User: What surface does this antibody Fv cover on its target, an arginine transporter from Loktanella?

Target: MRIIFLGLALVTLNSCGAGVRGEMGKACMASGRSAANSALCSCVQKTANGTLTNRDQKLASTFFEDPQKAQDIRQSDSSTHEAFWTRYRKFTGQAERSCR

Starting design: VH: QVQLVESGGGLIQPGGSLRLSCAASGFPVDDYFMSWVRQAPGKGLEWVSVIYPNGITYYADSVKGRFTISRDNSKNTLYLQMNSLRAEDTAVYYCARHELLDLIIAYWGQGTLVTVSS VL: QSALTQPPSASGSPGQSVTISCTGTSSVINKKSPFSWYQQHPGKAPKLMIYEDSERFSGVPDRFSGSKSGNTASLTVSGLQAEDEADYYCSSYINNDYQYVFGGGTKLTVL

Computed backbone of the complex, before any changes:
């Protein structure tokens, strides 16, 4: 009985409301922004959870401090980078629509 | 509604200085990549400068060392400080907002004219 | 000389299709660099039409389409209407230089 309730609470917490504490949300907040950006960065993390794998999110979080890295990956001939970029573009497009 | 309103253009002599302003509304100016793009009369578009959300800046070679992009987040305003102005700097200057997480220029102001002439 | 080359003009009759090309210099424009297209009417600010080679920006009619083959991007305007008469600019990035560049522009005339 206690394990079932704990499992449900963890699933609920993992799927919503963790925006600024996720890796993307933390990087977004740290990238030079005030507390006024917390709603934006929470939305970015939520969108990332729906469009990027955890591994994608680790890579994409580095773009906030080094935006040129995103350009380098966009221009890479690596098939791994090309696949990542396809998912990343879906993420950024959805964030632009949702995180106004 | 995204809105960008440029001001501060005018007539200036060569060697002079001018500061352009871009009042942004509908979004925080420090959440987006922001650019200046210029267009000389009868000519094409020329990118001038960009400021990133994290404050990193880049400049076209033609203006590097003379122009400085900056912002004041409390006023939600982007600036372009232009020093050592030359006749070839004569143009309409546009303020532009990029996409949220990308360098694609998506929204433009209506521009402000800078004329550098004796 | 611009790193992006466009024809200076293009024309078509109402209802027809016109394709405007934009060729990047391969030593300057990475083959993976995305192309965007902007429309500018006289006295007006530019308007984003196409980005990431083929994606239409919000509110852009589907008669505007973009494609890319090698270092040449193409904007196709089908079902030409009088209001499509404007200047069209392509844009992309210079390799590893943090510089955003525009083509010289193409004046589209609707006959």
């Amino acid at each position: 009985m206690r394990i079932i309730f704990l499992g449900l609470a963890l699933v609920t917490l993992n799927s919503c409301g963790a925006g600024v504490r996720g890796e993307m949300g933390k990087a977004c907040m740290a990238s030079g922004r005030s507390a006024a950006n917390s709603a934006l960065c929470s939305c970015v993390q939520k969108t990332a959870n729906g469009t990027l794998t955890n591994r994608d999110q680790k890579l994409a979080s580095t773009f906030f401090e080094d935006p040129q890295k995103a350009q380098d990956i966009r221009q890479s001939d690596s098939s791994t980078h090309e696949a990542f970029w396809t998912r990343y573009r879906k993420f950024t497009g959805q964030a632009e629509r949702s995180c106004r | 509604q995204v809105q960008l309103v440029e001001s501060g253009g005018g007539l200036i002599q060569p060697g002079g200085s001018l500061r352009l302003s871009c009042a942004a509304s509908g979004f925080p100016v420090d959440d987006y990549f922001m650019s200046w793009v210029r267009q000389a009369p009868g000519k094409g578009l020329e990118w001038v400068s960009v400021i990133y959300p994290n404050g990193i800046t880049y400049y076209a070679d033609s203006v590097k060392g003379r122009f400085t992009i900056s912002r004041d987040n409390s006023k939600n305003t982007l600036y372009l400080q232009m020093n050592s102005l030359r006749a070839e700097d004569t143009a309409v200057y546009y303020c532009a907002r990029h996409e949220l997480l990308d360098l694609i220029i998506a929204y433009w102001g209506q521009g402000t004219l800078v004329t550098v002439s004796s | 000389q611009s790193a992006l080359t466009q024809p200076p003009s293009a024309s078509g009759s109402p209802g027809q299709s016109v394709t405007i090309s934009c060729t990047g210099t391969s030593s300057v424009i990475n083959k993976k660099s995305p192309f965007s297209w902007y429309q500018q009417h006289p006295g007006k600010a530019p308007k984003l039409m196409i980005y990431e080679d083929s994606e239409r920006f919000s509110g852009v009619p589907d008669r505007f389409s973009g494609s890319k083959s090698g270092n040449t991007a193409s904007l196709t305007v089908s079902g030409l209407q009088a209001e499509d008469e404007a200047d069209y600019y392509c844009s992309s990035y210079i390799n590893n230089d943090y510089q955003y560049v525009f083509g010289g522009g193409t004046k589209l005339t609707v006959l």

Reply: It covers a mostly helical face, where hydrophobic side chains lie beside glutamines and charged residues. The structures and binding outcomes here are all predictions, with no measurements behind them. Numbering is sequential along each chain, and heavy and light denote the antibody's chains.

User: The first round puts isoleucine in place of heavy Leu101, which rests against target Phe64, Phe91 and Thr92 from CDR-H3. Does it bind better or worse than the start?

Reply: Worse; predicted binding drops, so the start remains the current lead. No reliable pose emerges, but isoleucine branches nearer the backbone and may fit this aromatic patch poorly.

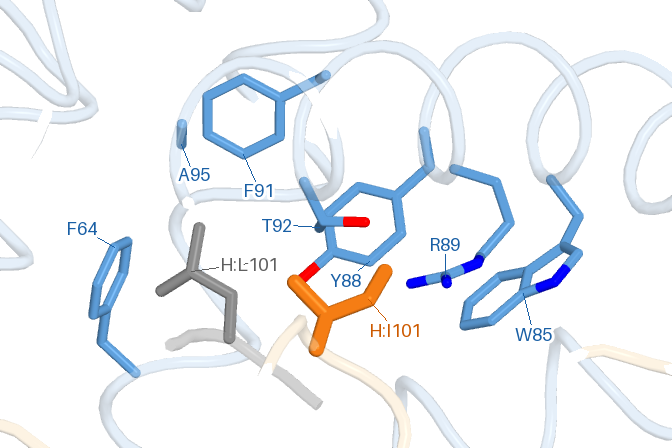
Isoleucine (orange) in place of heavy Leu101 (gray), overlaid on the earlier pose, with target residues including Phe64, Phe91 and Thr92 in blue. The close-ups each come from a single predicted structure, whose polar contacts are dashed; the discussion ignores those that don't recur across predictions.

User: Heavy Tyr52 in CDR-H2 lies against target Pro67. What's the outcome of isoleucine in its place?

Reply: No meaningful shift is predicted, and the lead stands. Isoleucine keeps the Pro67 contact, suggesting that another bulky hydrophobic group can serve. Light Tyr98 also reaches Pro67, while heavy Asp102 loses its salt bridge to target Arg74.

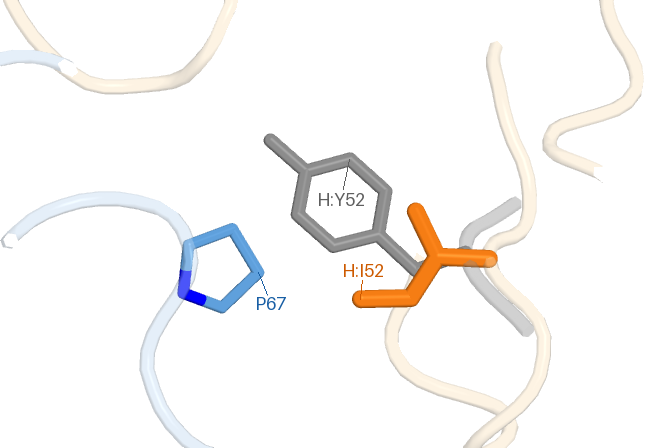
Isoleucine in place of heavy Tyr52, with target Pro67.

User: Light Glu52 in CDR-L2 forms salt bridges with target Arg74 and Arg89. Would you keep or drop arginine in its place?

Reply: Drop it; computed binding suffers. The new contacts are uncertain, but a positive charge facing these arginines probably turns attraction into repulsion.

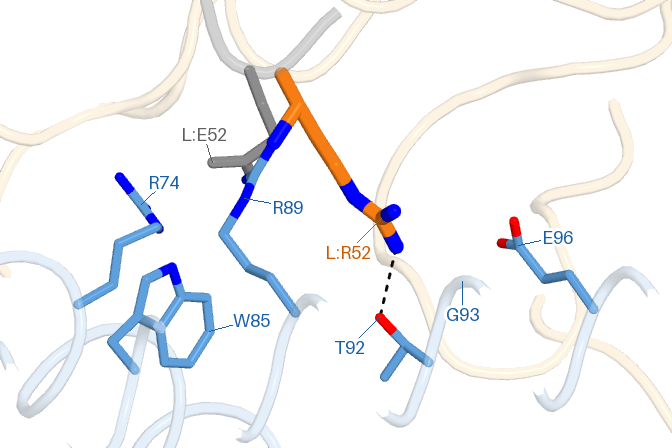
Arginine in place of light Glu52, with target Arg74, Trp85 and Arg89.

User: I'm considering tyrosine in place of light Ser33, which hydrogen-bonds to target Gln75 from CDR-L1. Better or worse than the current lead?

Reply: Worse; modelled binding falls. There is no dependable structure to inspect, though a large ring may crowd a site that accommodates serine.

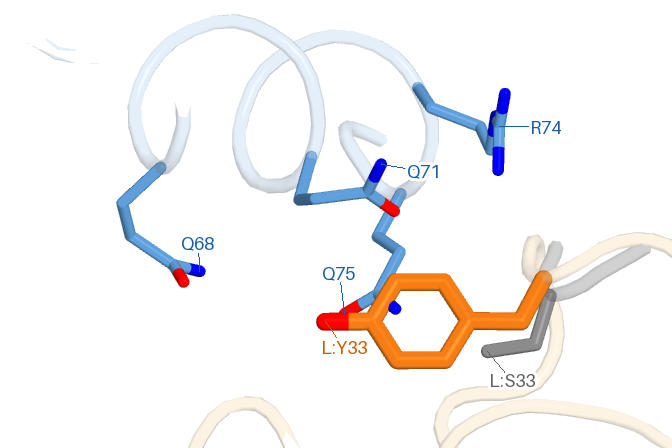
Tyrosine in place of light Ser33, overlaid on the earlier pose, with target Gln71, Arg74 and Gln75.

User: What comes of glutamine in place of heavy Asn54? This CDR-H2 residue only grazes target Ser31, Phe64, Glu65 and Pro67.

Reply: Predicted binding hardly moves, so the mutation is set aside. Glutamine hydrogen-bonds to the Phe64 backbone, and its own backbone bonds to that of Ser31. Heavy Asp102 loses its salt bridge to target Arg89. The new bonds may do little more than replace bonds to water.

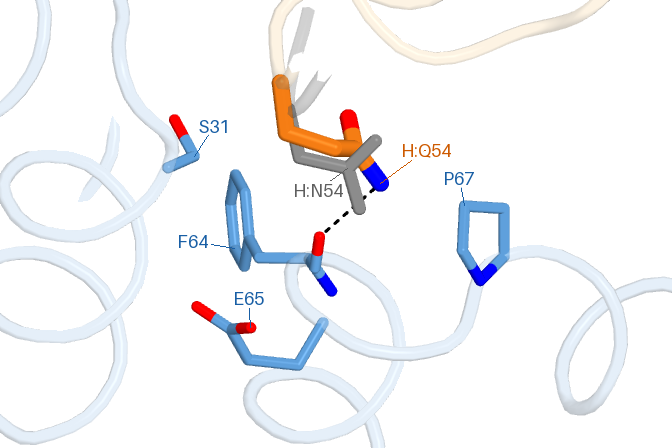
Glutamine in place of heavy Asn54, with target Ser31, Phe64, Glu65 and Pro67.

User: Heavy Ile104 in CDR-H3 just brushes target Arg89. Keep or drop valine in its place?

Reply: Drop it; binding is expected to weaken. The variant has no settled pose, and so faint an original contact doesn't explain the loss.

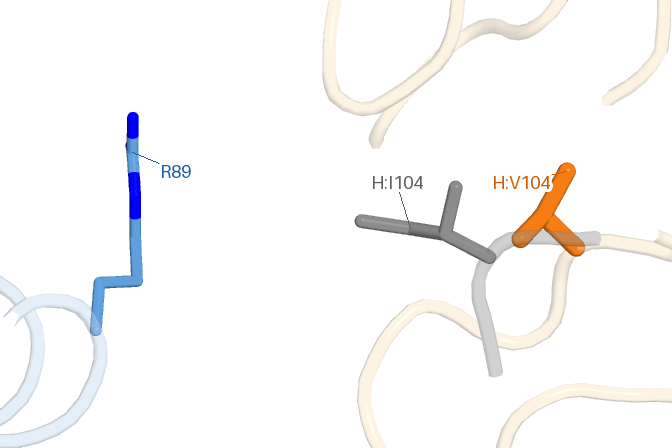
Valine in place of heavy Ile104, with target Arg89.

User: This round tries valine in place of light Glu52, the partner of target Arg74 and Arg89. Is that better or worse?

Reply: Worse; computed binding declines. Its placement is unclear, but valine cannot form salt bridges. Since both neutral and positive replacements do poorly, the negative charge probably matters.

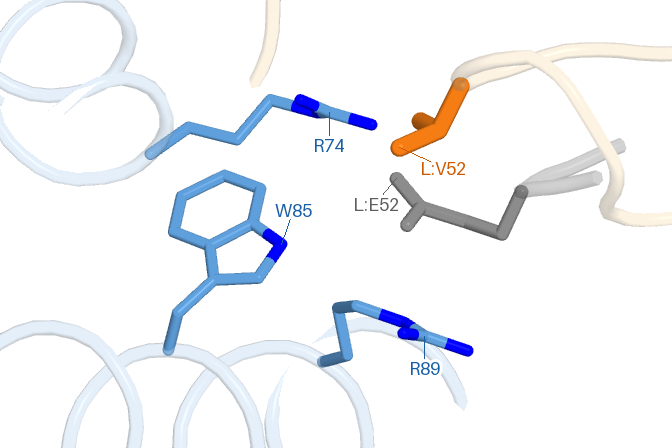
Valine in place of light Glu52, with target Arg74, Trp85 and Arg89.

User: What's the outcome of serine in place of heavy Tyr52, the ring against target Pro67?

Reply: A predicted reduction, with no trustworthy pose. Serine likely lacks the nonpolar surface that tyrosine and isoleucine both offer the proline.

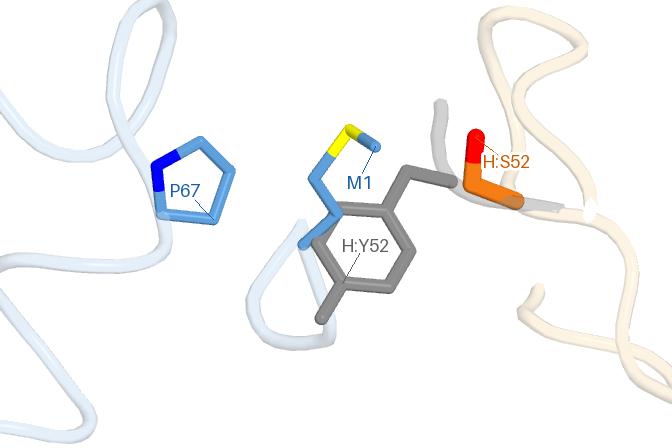
Serine in place of heavy Tyr52, with target Met1 and Pro67.

User: Would you keep proline in place of heavy Tyr107, a CDR-H3 residue in marginal contact with target Glu96?

Reply: Drop it; modelled binding suffers. The interface is unresolved, but proline restricts the backbone and removes its amide hydrogen, which could distort the base of the loop.

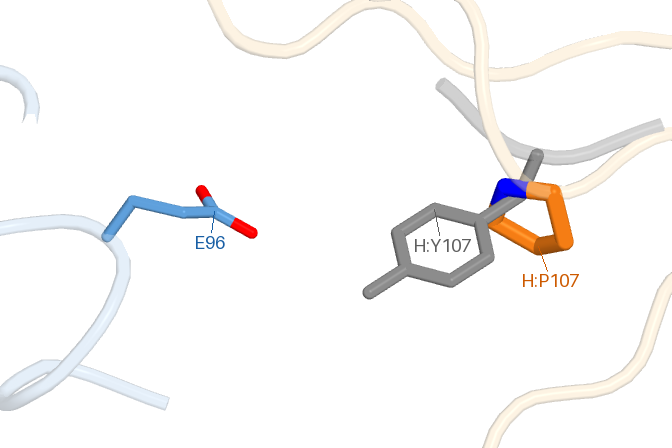
Proline in place of heavy Tyr107, overlaid on the earlier pose, with target Glu96.

User: I'm deciding whether to order arginine in place of heavy Tyr52, again at the contact with target Pro67. Better or worse?

Reply: Worse; expected binding drops, and the geometry is uncertain. Taken with isoleucine and serine, this suggests that the position needs hydrophobic bulk, which a long charged side chain supplies poorly.

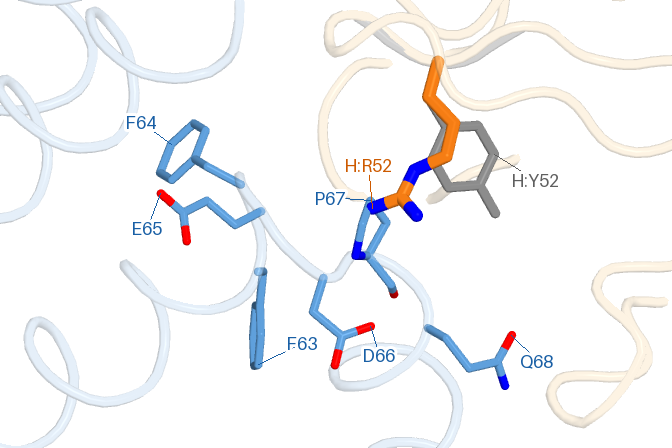
Arginine in place of heavy Tyr52, overlaid on the earlier pose, with target Phe63 through Gln68.

User: Light Tyr98 in CDR-L3 leans on target Gln68. What does phenylalanine in its place do?

Reply: It brings no appreciable predicted change, so tyrosine stays. The Gln68 contact fades, and heavy Asp102 loses its salt bridges. Light Asn30 trades packing for a hydrogen bond with target Gln75, light Lys32 gains a backbone hydrogen bond with target Arg74, and light Lys68 comes near that similarly charged arginine. These shifts may roughly cancel.

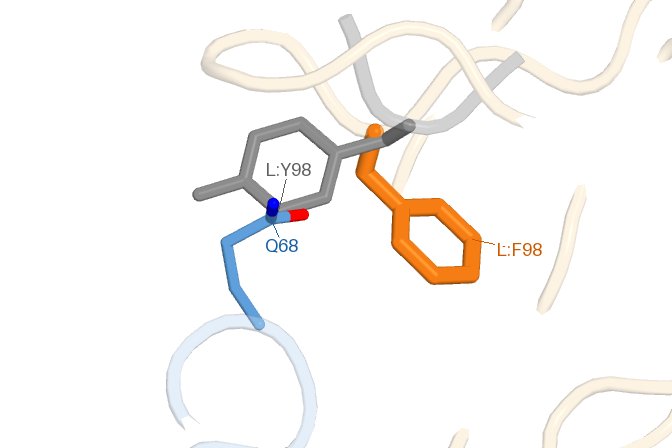
Phenylalanine in place of light Tyr98, with target Gln68.

User: Light Tyr51, in the framework, scarcely reaches target Arg89. Keep or drop tryptophan in its place?

Reply: Drop it; computed binding weakens. No clear pose shows why, although the larger ring might disturb neighbouring light Glu52.

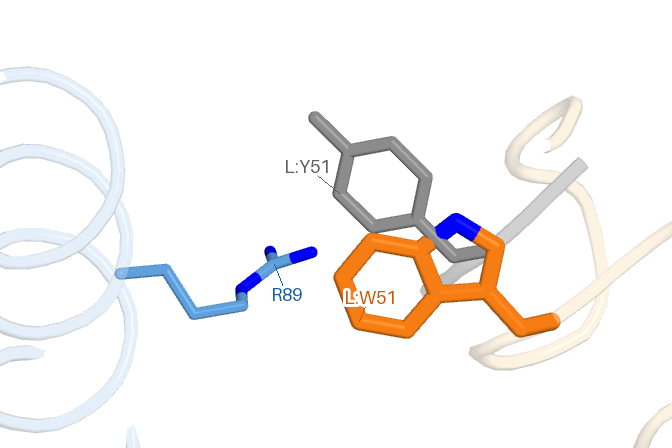
Tryptophan in place of light Tyr51, with target Arg89.

User: Heavy Glu99 in CDR-H3 sits against target Glu96, which has the same charge. With isoleucine in its place, is binding better or worse?

Reply: Far better; predicted binding improves greatly, and this variant becomes the current lead. Isoleucine still contacts Glu96, so the likely gain is packing without charge repulsion. That comes despite heavy Leu101 losing contact with target Thr92 and heavy Asp102 losing its bridge to target Arg89.

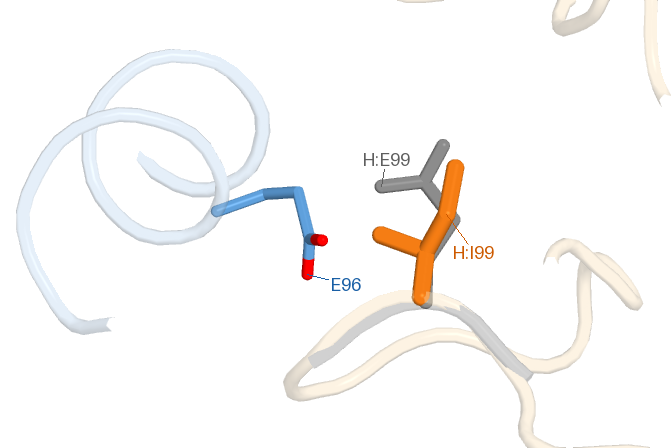
Isoleucine in place of heavy Glu99, with target Glu96.

User: On that lead, what's the outcome of tyrosine in place of heavy Gly55, a CDR-H2 residue with no consistent target contact?

Reply: No real shift in modelled binding, so the lead keeps glycine. Tyrosine finds no lasting partner either, which probably explains the small effect.

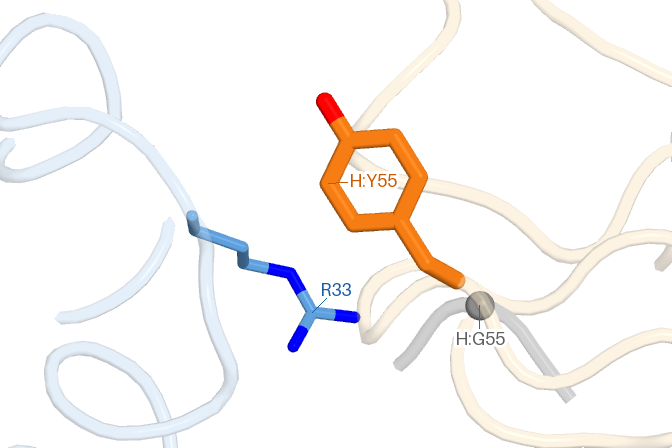
Tyrosine in place of heavy Gly55, with target Arg33.

User: Heavy Asp31 in CDR-H1 hydrogen-bonds to target Asn37 and touches target Leu40. Would you keep or drop glycine in its place?

Reply: Keep it; predicted binding improves by a large margin, making this the current lead. Glycine makes a backbone hydrogen bond with target Arg33. Heavy Pro28 now rests against Asn37, heavy Asp30 hydrogen-bonds to it, and heavy Tyr32 covers Leu40. Removing the side chain may let the loop settle so that its neighbours take over those contacts.

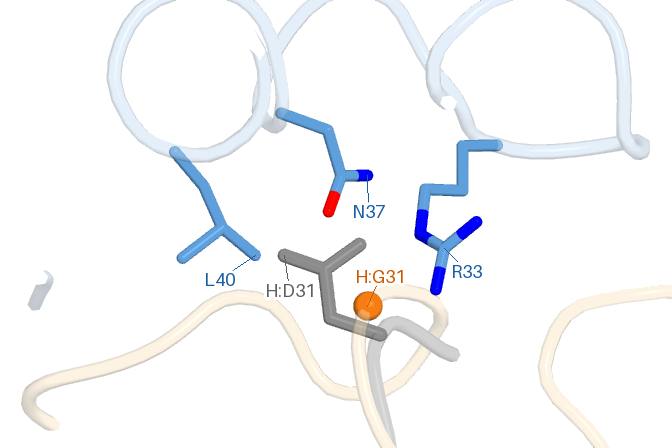
Glycine in place of heavy Asp31, with target Arg33, Asn37 and Leu40.

User: Which design comes out best overall?

Reply: The one with isoleucine in place of heavy Glu99 and glycine in place of heavy Asp31. It is predicted to bind far better than the start, with a confidently modelled interface.

Final design: VH: QVQLVESGGGLIQPGGSLRLSCAASGFPVDGYFMSWVRQAPGKGLEWVSVIYPNGITYYADSVKGRFTISRDNSKNTLYLQMNSLRAEDTAVYYCARHILLDLIIAYWGQGTLVTVSS VL: QSALTQPPSASGSPGQSVTISCTGTSSVINKKSPFSWYQQHPGKAPKLMIYEDSERFSGVPDRFSGSKSGNTASLTVSGLQAEDEADYYCSSYINNDYQYVFGGGTKLTVL

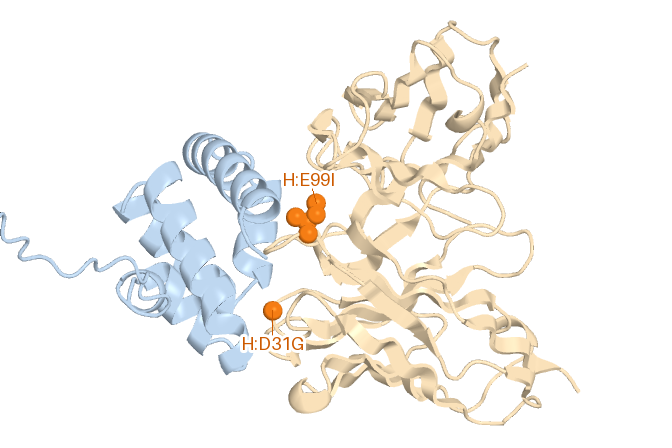
The final complex, with the target pale blue, the binder pale orange and the side chains that differ from the start as orange spheres.

User: What does this target want from a binder?

Reply: The predictions favor a hydrophobic CDR-H3 centre. Heavy Leu100 meets target Leu40 and Ala95, while heavy Leu101, preferred over isoleucine, meets target Val44, Phe64, Phe91 and Thr92. Target Pro67 takes heavy Phe33 and hydrophobic bulk at heavy position 52, either tyrosine or isoleucine.

Around that centre, they favor complementary charges. Light Glu52 pairs with target Arg74 and Arg89, and heavy Arg97 with target Glu96, beside an uncharged heavy Ile99. Salt bridges seem unequal in value, since those of heavy Asp102 are absent from the final interface. Glycine at heavy position 31 appears to help CDR-H1 engage target Arg33, Asn37 and Leu40.

They argue against like charges facing each other, losing the acid at light position 52, and serine or arginine at heavy position 52. They also disfavor tyrosine at light 33, tryptophan at light 51, valine at heavy 104 and proline at heavy 107, so even a residue with little target contact can be costly to change.